Substitutions in a nanobody directed at a Streptomyces DUF6183 family protein

The binder covers a surface formed mainly by the target's N-terminal strand, the loop that follows it, and the end of a nearby helix. The target is a DUF6183 family protein from Streptomyces, possibly a single domain of it, and the binder is a nanobody. Every structure and binding outcome described here is computed rather than measured.

Target sequence: MRFFALPEPLDPGDFGMSFLERLPLDCLRGDGSGVACATTVDDVLDELFRAAYHGGINGRGQGGAYARLFAWDALYALMGLPVHVPFLEAVRRTADHRWVRFVASTPWFHHDTADLGLAVLDPSRTRVAVLAATDTDVTAPDASARP

Starting binder sequence: QVQLQESGGGLVQPGSSLRLSCAASGFNFSDSSMHWVRQAPGKGPEWVSIIWAGDGRTNYATSVKGRFSISRDNPSKTLYLQMNSLRPEDSAVYYCARLWFMPLDGPPDLSAIEYRGQGTQVTVSS

Computed backbone of the complex, before any changes:
């Protein structure tokens, strides 16, 4: 997970793939193309939950509870919230952020359903958080499972 | 056209003070966070200080903290560096710069320099 300050507020319309490609992100390095789309916090939570849950799909009964805790911890980290902030307040603050999901064809990604690209612009439009993940980085690898 | 022009350098004795100026044009200076960077002969560039847009917070490299003070005058589009208690190791070419990003999870990244001027020489010698 990477964090950046910008020199001035970014226009929300410019918060897309062209902007992300200018940051020093290993996941976007090299020849490749990508797409970034505005998304909602609900879709972000679904993606985080799905990534964590599928990593534990090898028959463990506790995968859902673990995946939920991971998704909440990742959401707080992306927004830069202290762990003591109440959940309802965190949910309210999500509406003031700009959420982007991205995919890229660079060598860093494995080009499967385990790939995850999220970026968030804070309410001041001067802070960016980026989460990129590929393969089994959320939970233990499951070489027999499909994502 | 973006232009940054540094001035106020010179030859001074150890313990002296200098005030550097940087005249800016061609971009929205008031909304921009601004930096000072320096480079000594035979060394790589070194980040010195930032003044953030908005609330005007400042941060300094540990090597200069407590001796240097960054400030700005938005109406005149001018950046300043007040350098006090100068030491021989402060001898360098000083640049004002705009970085288009700053990592919050690591050290300043000088590859992010978007604009800088030609620099002003500061020499501290007995």
């Amino acid at each position: 997970m990477r964090f950046f300050a910008l020199p001035e507020p970014l226009d929300p319309g410019d918060f897309g793939m062209s902007f992300l490609e200018r940051l020093p992100l290993d996941c976007l390095r090299g020849d490749g193309s990508g797409v970034a789309c505005a998304t909602t916090v609900d879709d972000v939570l679904d993606e985080l939950f799905r990534a964590a849950y599928h990593g534990g799909i090898n028959g463990r009964g506790q995968g859902g509870a673990y995946a939920r805790l991971f998704a909440w911890d990742a959401l707080y980290a992306l927004m830069g919230l202290p762990v003591h902030v109440p959940f309802l307040e965190a949910v309210r603050r999500t509406a003031d952020h700009r959420w982007v999901r991205f995919v890229a064809s660079t060598p860093w990604f494995h080009h499967d359903t385990a790939d995850l690209g999220l970026a968030v612009l804070d309410p001041s439009r001067t802070r960016v958080a980026v989460l990129a993940a590929t393969d089994t980085d959320v939970t233990a690898p499951d070489a027999s499972a499909r994502p | 056209q973006v232009q940054l022009q540094e001035s106020g350098g010179g030859l001074v004795q150890p313990g002296s003070s200098l005030r550097l100026s940087c005249a800016a044009s061609g971009f929205n200076f008031s909304d921009s966070s601004m930096h000072w960077v320096r480079q000594a002969p035979g060394k790589g560039p070194e980040w010195v200080s930032i003044i953030w847009a908005g609330d005007g917070r400042t941060n300094y490299a540990t090597s200069v903290k407590g001796r240097f003070s960054i400030s700005r005058d938005n109406p005149s589009k001018t950046l300043y560096l007040q350098m006090n208690s100068l030491r021989p190791e402060d001898s360098a070419v000083y640049y004002c710069a705009r970085l288009w990003f700053m990592p919050l999870d690591g050290p300043p990244d000088l590859s992010a320099i978007e604009y800088r001027g030609q620099g002003t020489q500061v020499t501290v010698s007995s």

Numbering is sequential along each chain and follows no antibody scheme. In the starting model, M102 and L104 of the binder's CDR3 loop form backbone hydrogen bonds with A5 and F3 of the target strand. Each design is made from the best one so far, called the parent, which is replaced only when a design improves on it.

The first design substitutes S to A at position 33 in CDR1, where the serine's backbone hydrogen bonds to that of target P7. The change is predicted to leave affinity about the same. Alanine keeps the bond, which suggests that the serine hydroxyl contributes little.

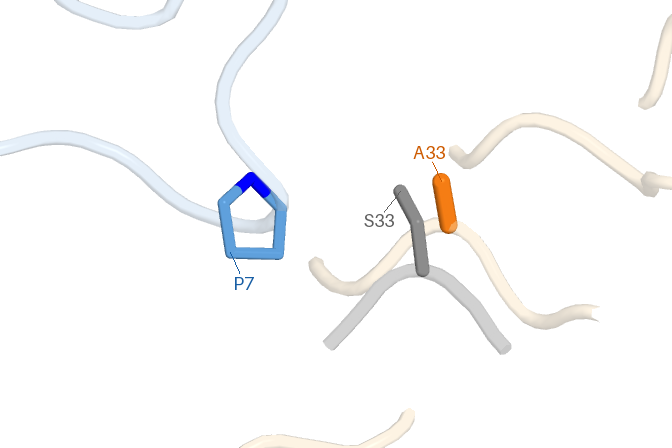
S to A at position 33 beside target P7, with the old side chain gray, the new one orange and the target blue. These views use one predicted model apiece and draw its polar contacts as dashes; the text counts only contacts that most of the models share.

D to T at position 109 replaces a CDR3 aspartate that only grazes target P24. This variant is expected to lose much of its affinity. It cannot be placed reliably on the target, an effect that so slight a contact does not explain.

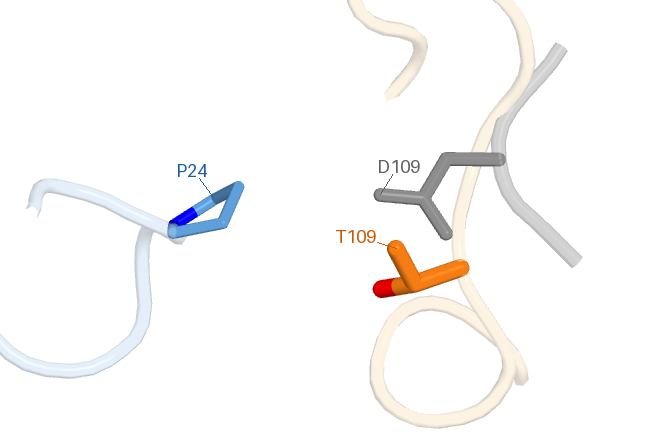
D to T at position 109, with target P24.

D to K at position 105 replaces an aspartate that packs against target R2, forms a salt bridge with it, and hydrogen bonds to the backbone of target F3. The result is a far weaker predicted binder, with no dependable bound model. Lysine probably turns the attraction to the arginine into repulsion.

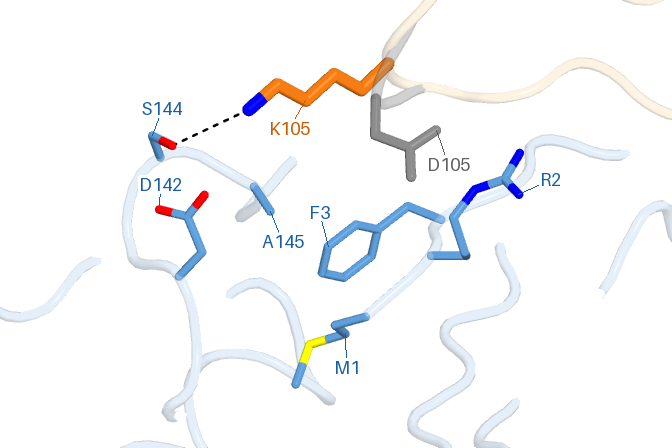
D to K at position 105, with target residues including M1, R2, F3 and D142.

S to Y at position 32 enlarges a CDR1 residue in light contact with target P7 and E8. The change decreases predicted affinity. Tyrosine packs against both and hydrogen bonds to E8, but binder R98 loses its salt bridge to E8, and binder W52 and L104 lose their packing on target A5 and R127, respectively. The ring may make room for itself by shifting the binder.

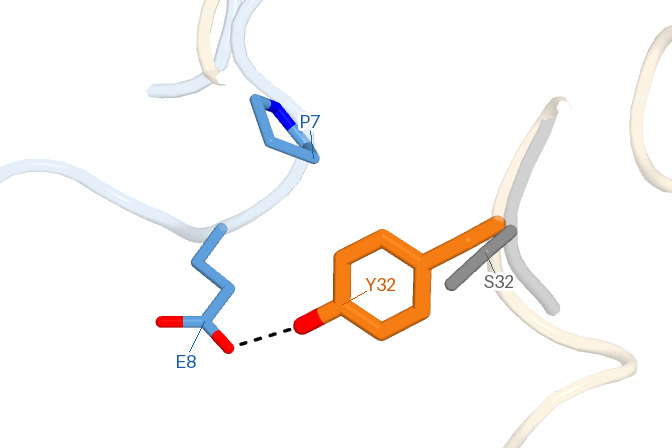
S to Y at position 32 near target P7 and E8, with the parent superposed on the new pose.

D to N at position 109 converts the aspartate at the edge of target P24 to its amide. The variant is predicted to lose affinity sharply, and its placement is uncertain. Since threonine and the similarly shaped asparagine both fare badly, the charge may matter, perhaps in shaping CDR3.

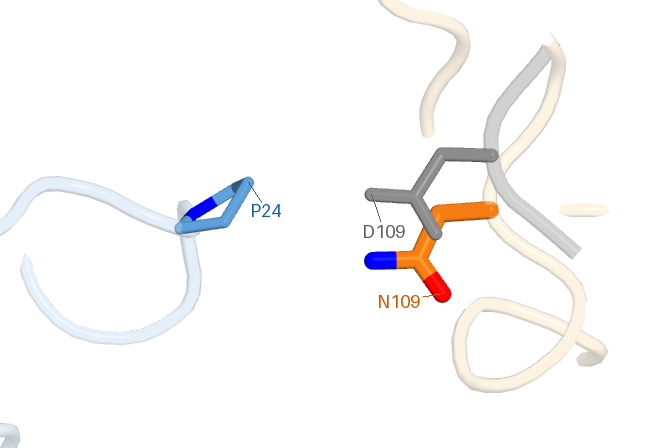
D to N at position 109, with target P24.

The next design combines D to K at position 31 with W to Y at position 100. The aspartate brushes target P7 and E8, and the tryptophan rests on target R22 and L23. The pair gives a stronger predicted binder, which becomes the parent. Binder Y100 packs against target F19 and R22 and hydrogen bonds to R22, while binder K31 only skims target P7, E8 and P9. Binder R57 also comes near the like-charged target R127. The tyrosine's contacts and a lysine near acidic E8 are both plausible benefits, but their effects cannot be separated.

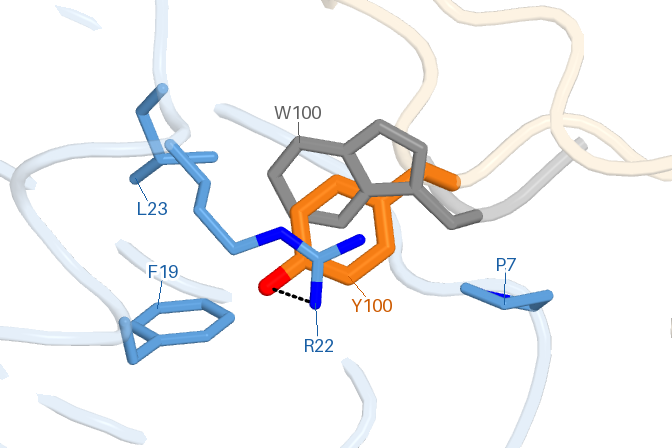
W to Y at position 100, with target P7, F19, R22 and L23.

Y to F at position 100 and D to F at position 105 remove the hydroxyl from the ring facing target F19 and R22, and the acid paired with target R2. Together they greatly decrease predicted affinity, and no reliable complex emerges. Losing either polar interaction could be responsible.

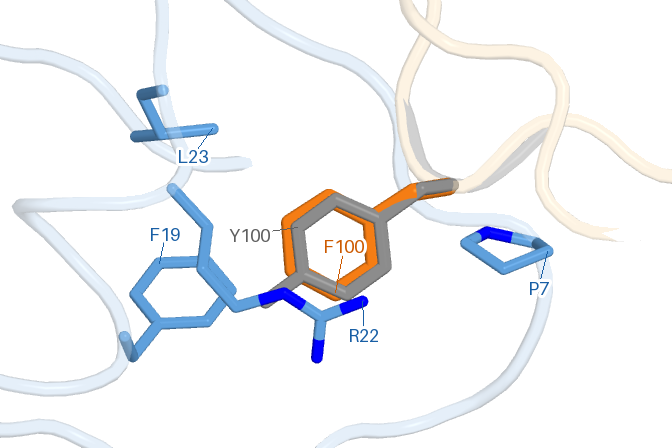
Y to F at position 100, with target P7, F19, R22 and L23.

L to V at position 99 and Y to D at position 100 replace a leucine that grazes target P7 and the tyrosine on target F19 and R22. The variant is expected to bind far more weakly and has no trustworthy placement. Loss of the ring's packing is a plausible cause, although the valine may contribute.

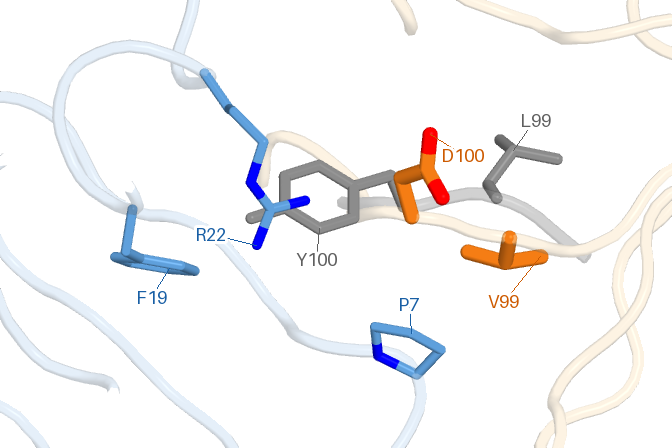
L to V at position 99 and Y to D at position 100, with target P7, F19 and R22.

F to I at position 101 replaces a ring seated against target F4, L23 and P24. It leaves a much weaker predicted binder. Isoleucine contacts target F4, L6 and L23 but no longer packs against P24, and binder Y100 loses its packing with target F19. A branched side chain seems to cover this hydrophobic patch less well than a flat ring.

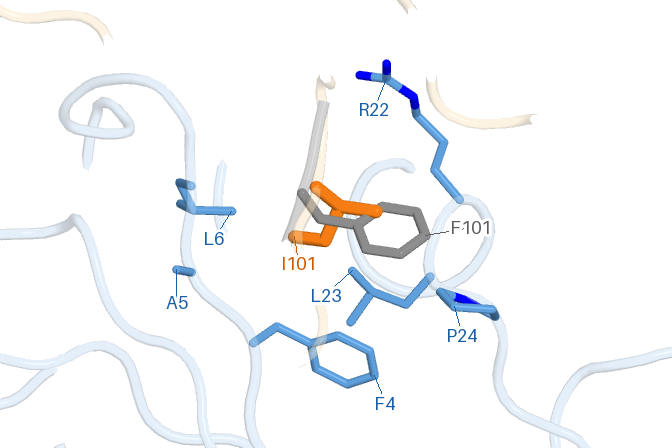
F to I at position 101, with target residues including F4, L6, L23 and P24.

S to V at position 32 changes the serine lying at the margin of target P7 and E8. The substitution lowers computed affinity. Valine packs against both, while binder R98 loses its packing on P7. As with tyrosine, added bulk appears to gain local contact at a neighbour's expense.

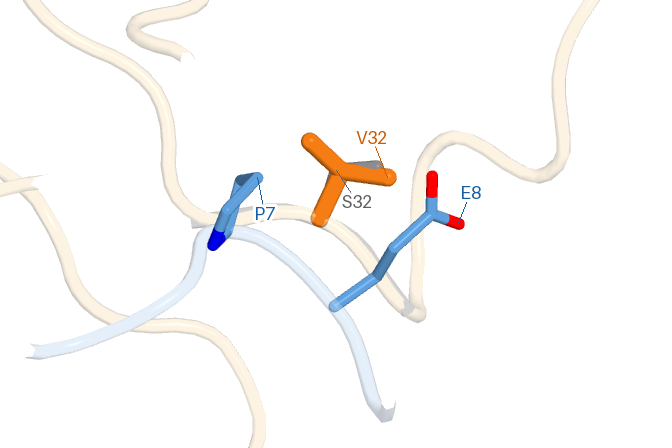
S to V at position 32, with target P7 and E8.

Y to V at position 100 is paired with P to L at position 103. The tyrosine lies against target F19 and R22, and the proline skims target R2, F3 and F4. The variant is predicted to lose much of its affinity, and its bound position is unresolved. Removing the ring, loosening the loop, or both could account for this.

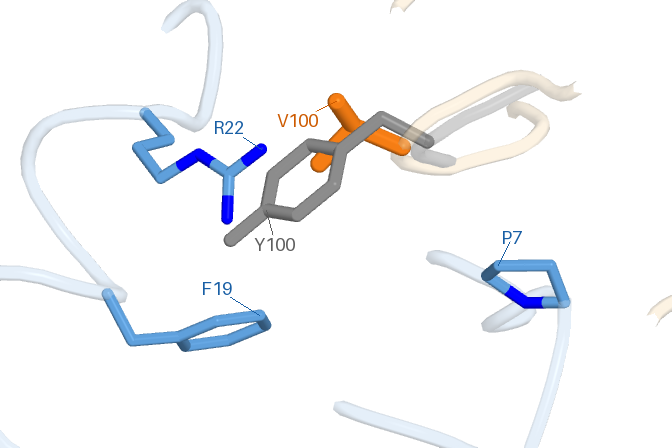
Y to V at position 100, with target P7, F19 and R22.

F to Y at position 101 adds a hydroxyl to the ring on target F4, L23 and P24. This makes a stronger predicted binder and is carried forward in the new parent. Tyrosine packs against the same residues, consistent with a preference for an aromatic ring, but the contacts do not explain its advantage.

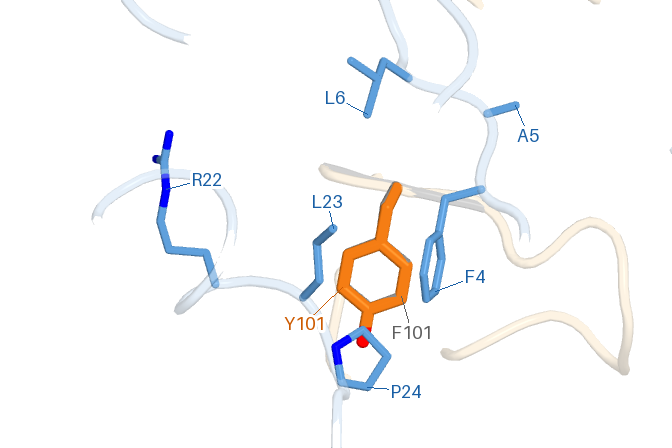
F to Y at position 101, with target residues including F4, L23 and P24.

Y to L at position 101 exchanges that ring on target F4, L23 and P24 for an aliphatic side chain. The change greatly decreases predicted affinity and yields no convincing complex. Together with the isoleucine result, this suggests that hydrophobicity alone is insufficient here.

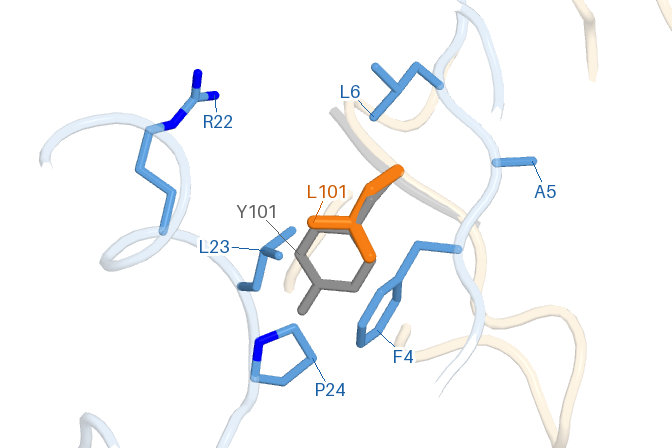
Y to L at position 101, with target residues including F4, L23 and P24.

R to V at position 98 replaces an arginine that lies against target P7 and E8 and forms a salt bridge with E8. The variant is expected to lose affinity. Valine scarcely reaches P7, and binder S32 loses a hydrogen bond to E8, although binder P103 gains packing on target F4. The weakened hold on the glutamate probably outweighs that gain.

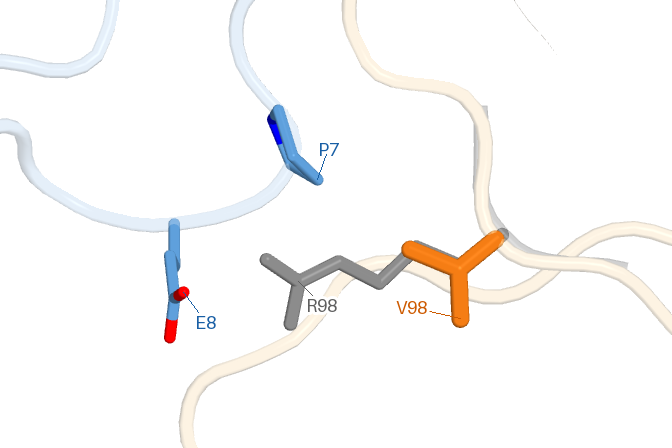
R to V at position 98, with target P7 and E8.

P to Y at position 103 accompanies L to V at position 104. The proline lightly touches target R2, F3 and F4, while the leucine packs along target F3, F4 and A5. The pair leaves a far weaker predicted binder. Tyrosine contacts target F4 and P24, and valine keeps the backbone bond to target F3 while packing on F3, F4 and R127. However, binder D105 loses its packing and salt bridge with target R2 and its hydrogen bond to F3. That disruption is a likely cause, though it cannot be assigned to either substitution.

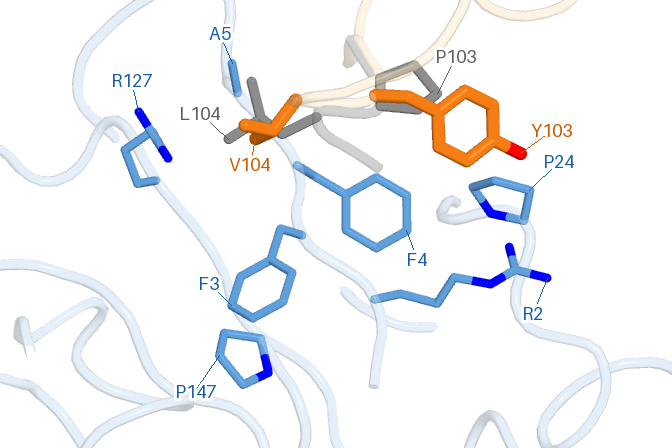
P to Y at position 103 and L to V at position 104, with target residues including R2, F3, F4, P24 and R127.

M to F at position 102 changes the residue whose backbone pairs with target A5. The substitution increases predicted affinity and is kept. The backbone bond persists, and binder P103 now packs against target F4. The ring gains no packing of its own on the target, so it may act indirectly by settling the loop.

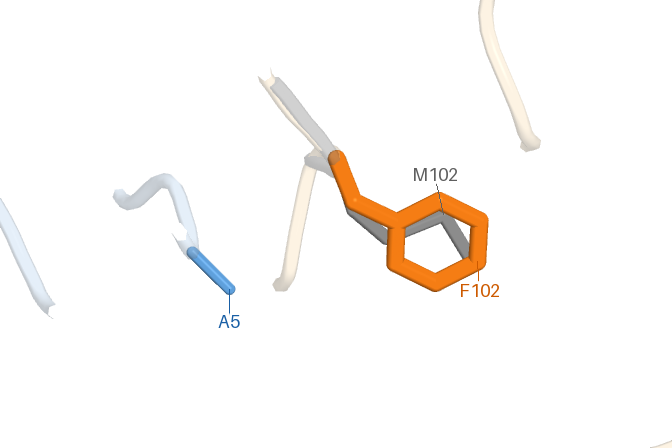
M to F at position 102, with target A5.

The best design overall carries D to K at position 31, W to Y at position 100, F to Y at position 101 and M to F at position 102. It is predicted to bind far better than the starting nanobody, and its interface is modelled with moderate confidence.

Final binder sequence: QVQLQESGGGLVQPGSSLRLSCAASGFNFSKSSMHWVRQAPGKGPEWVSIIWAGDGRTNYATSVKGRFSISRDNPSKTLYLQMNSLRPEDSAVYYCARLYYFPLDGPPDLSAIEYRGQGTQVTVSS

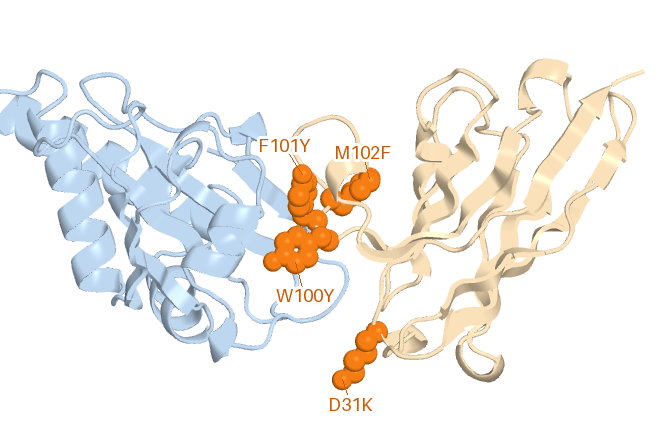
The whole final complex, with the target pale blue, the binder pale orange and the side chains that differ from the start as orange spheres.

The predictions favor a binder whose CDR3 pairs with the target's N-terminal strand through the backbone of positions 102 and 104, with phenylalanine, proline and leucine at positions 102 to 104. Complementary charges flank this segment, with binder R98 meeting target E8 and binder D105 meeting target R2. Aromatic rings are favored at position 100, against target F19 and R22, and at position 101, against target F4, L23 and P24, and the best design has tyrosine at both. The models also favor a small serine at position 32 and aspartate at position 109, despite the latter's marginal contact. They disfavor added bulk at position 32, aliphatic side chains at position 101, and substitutions that break either salt bridge, whether directly or by displacing a neighbour.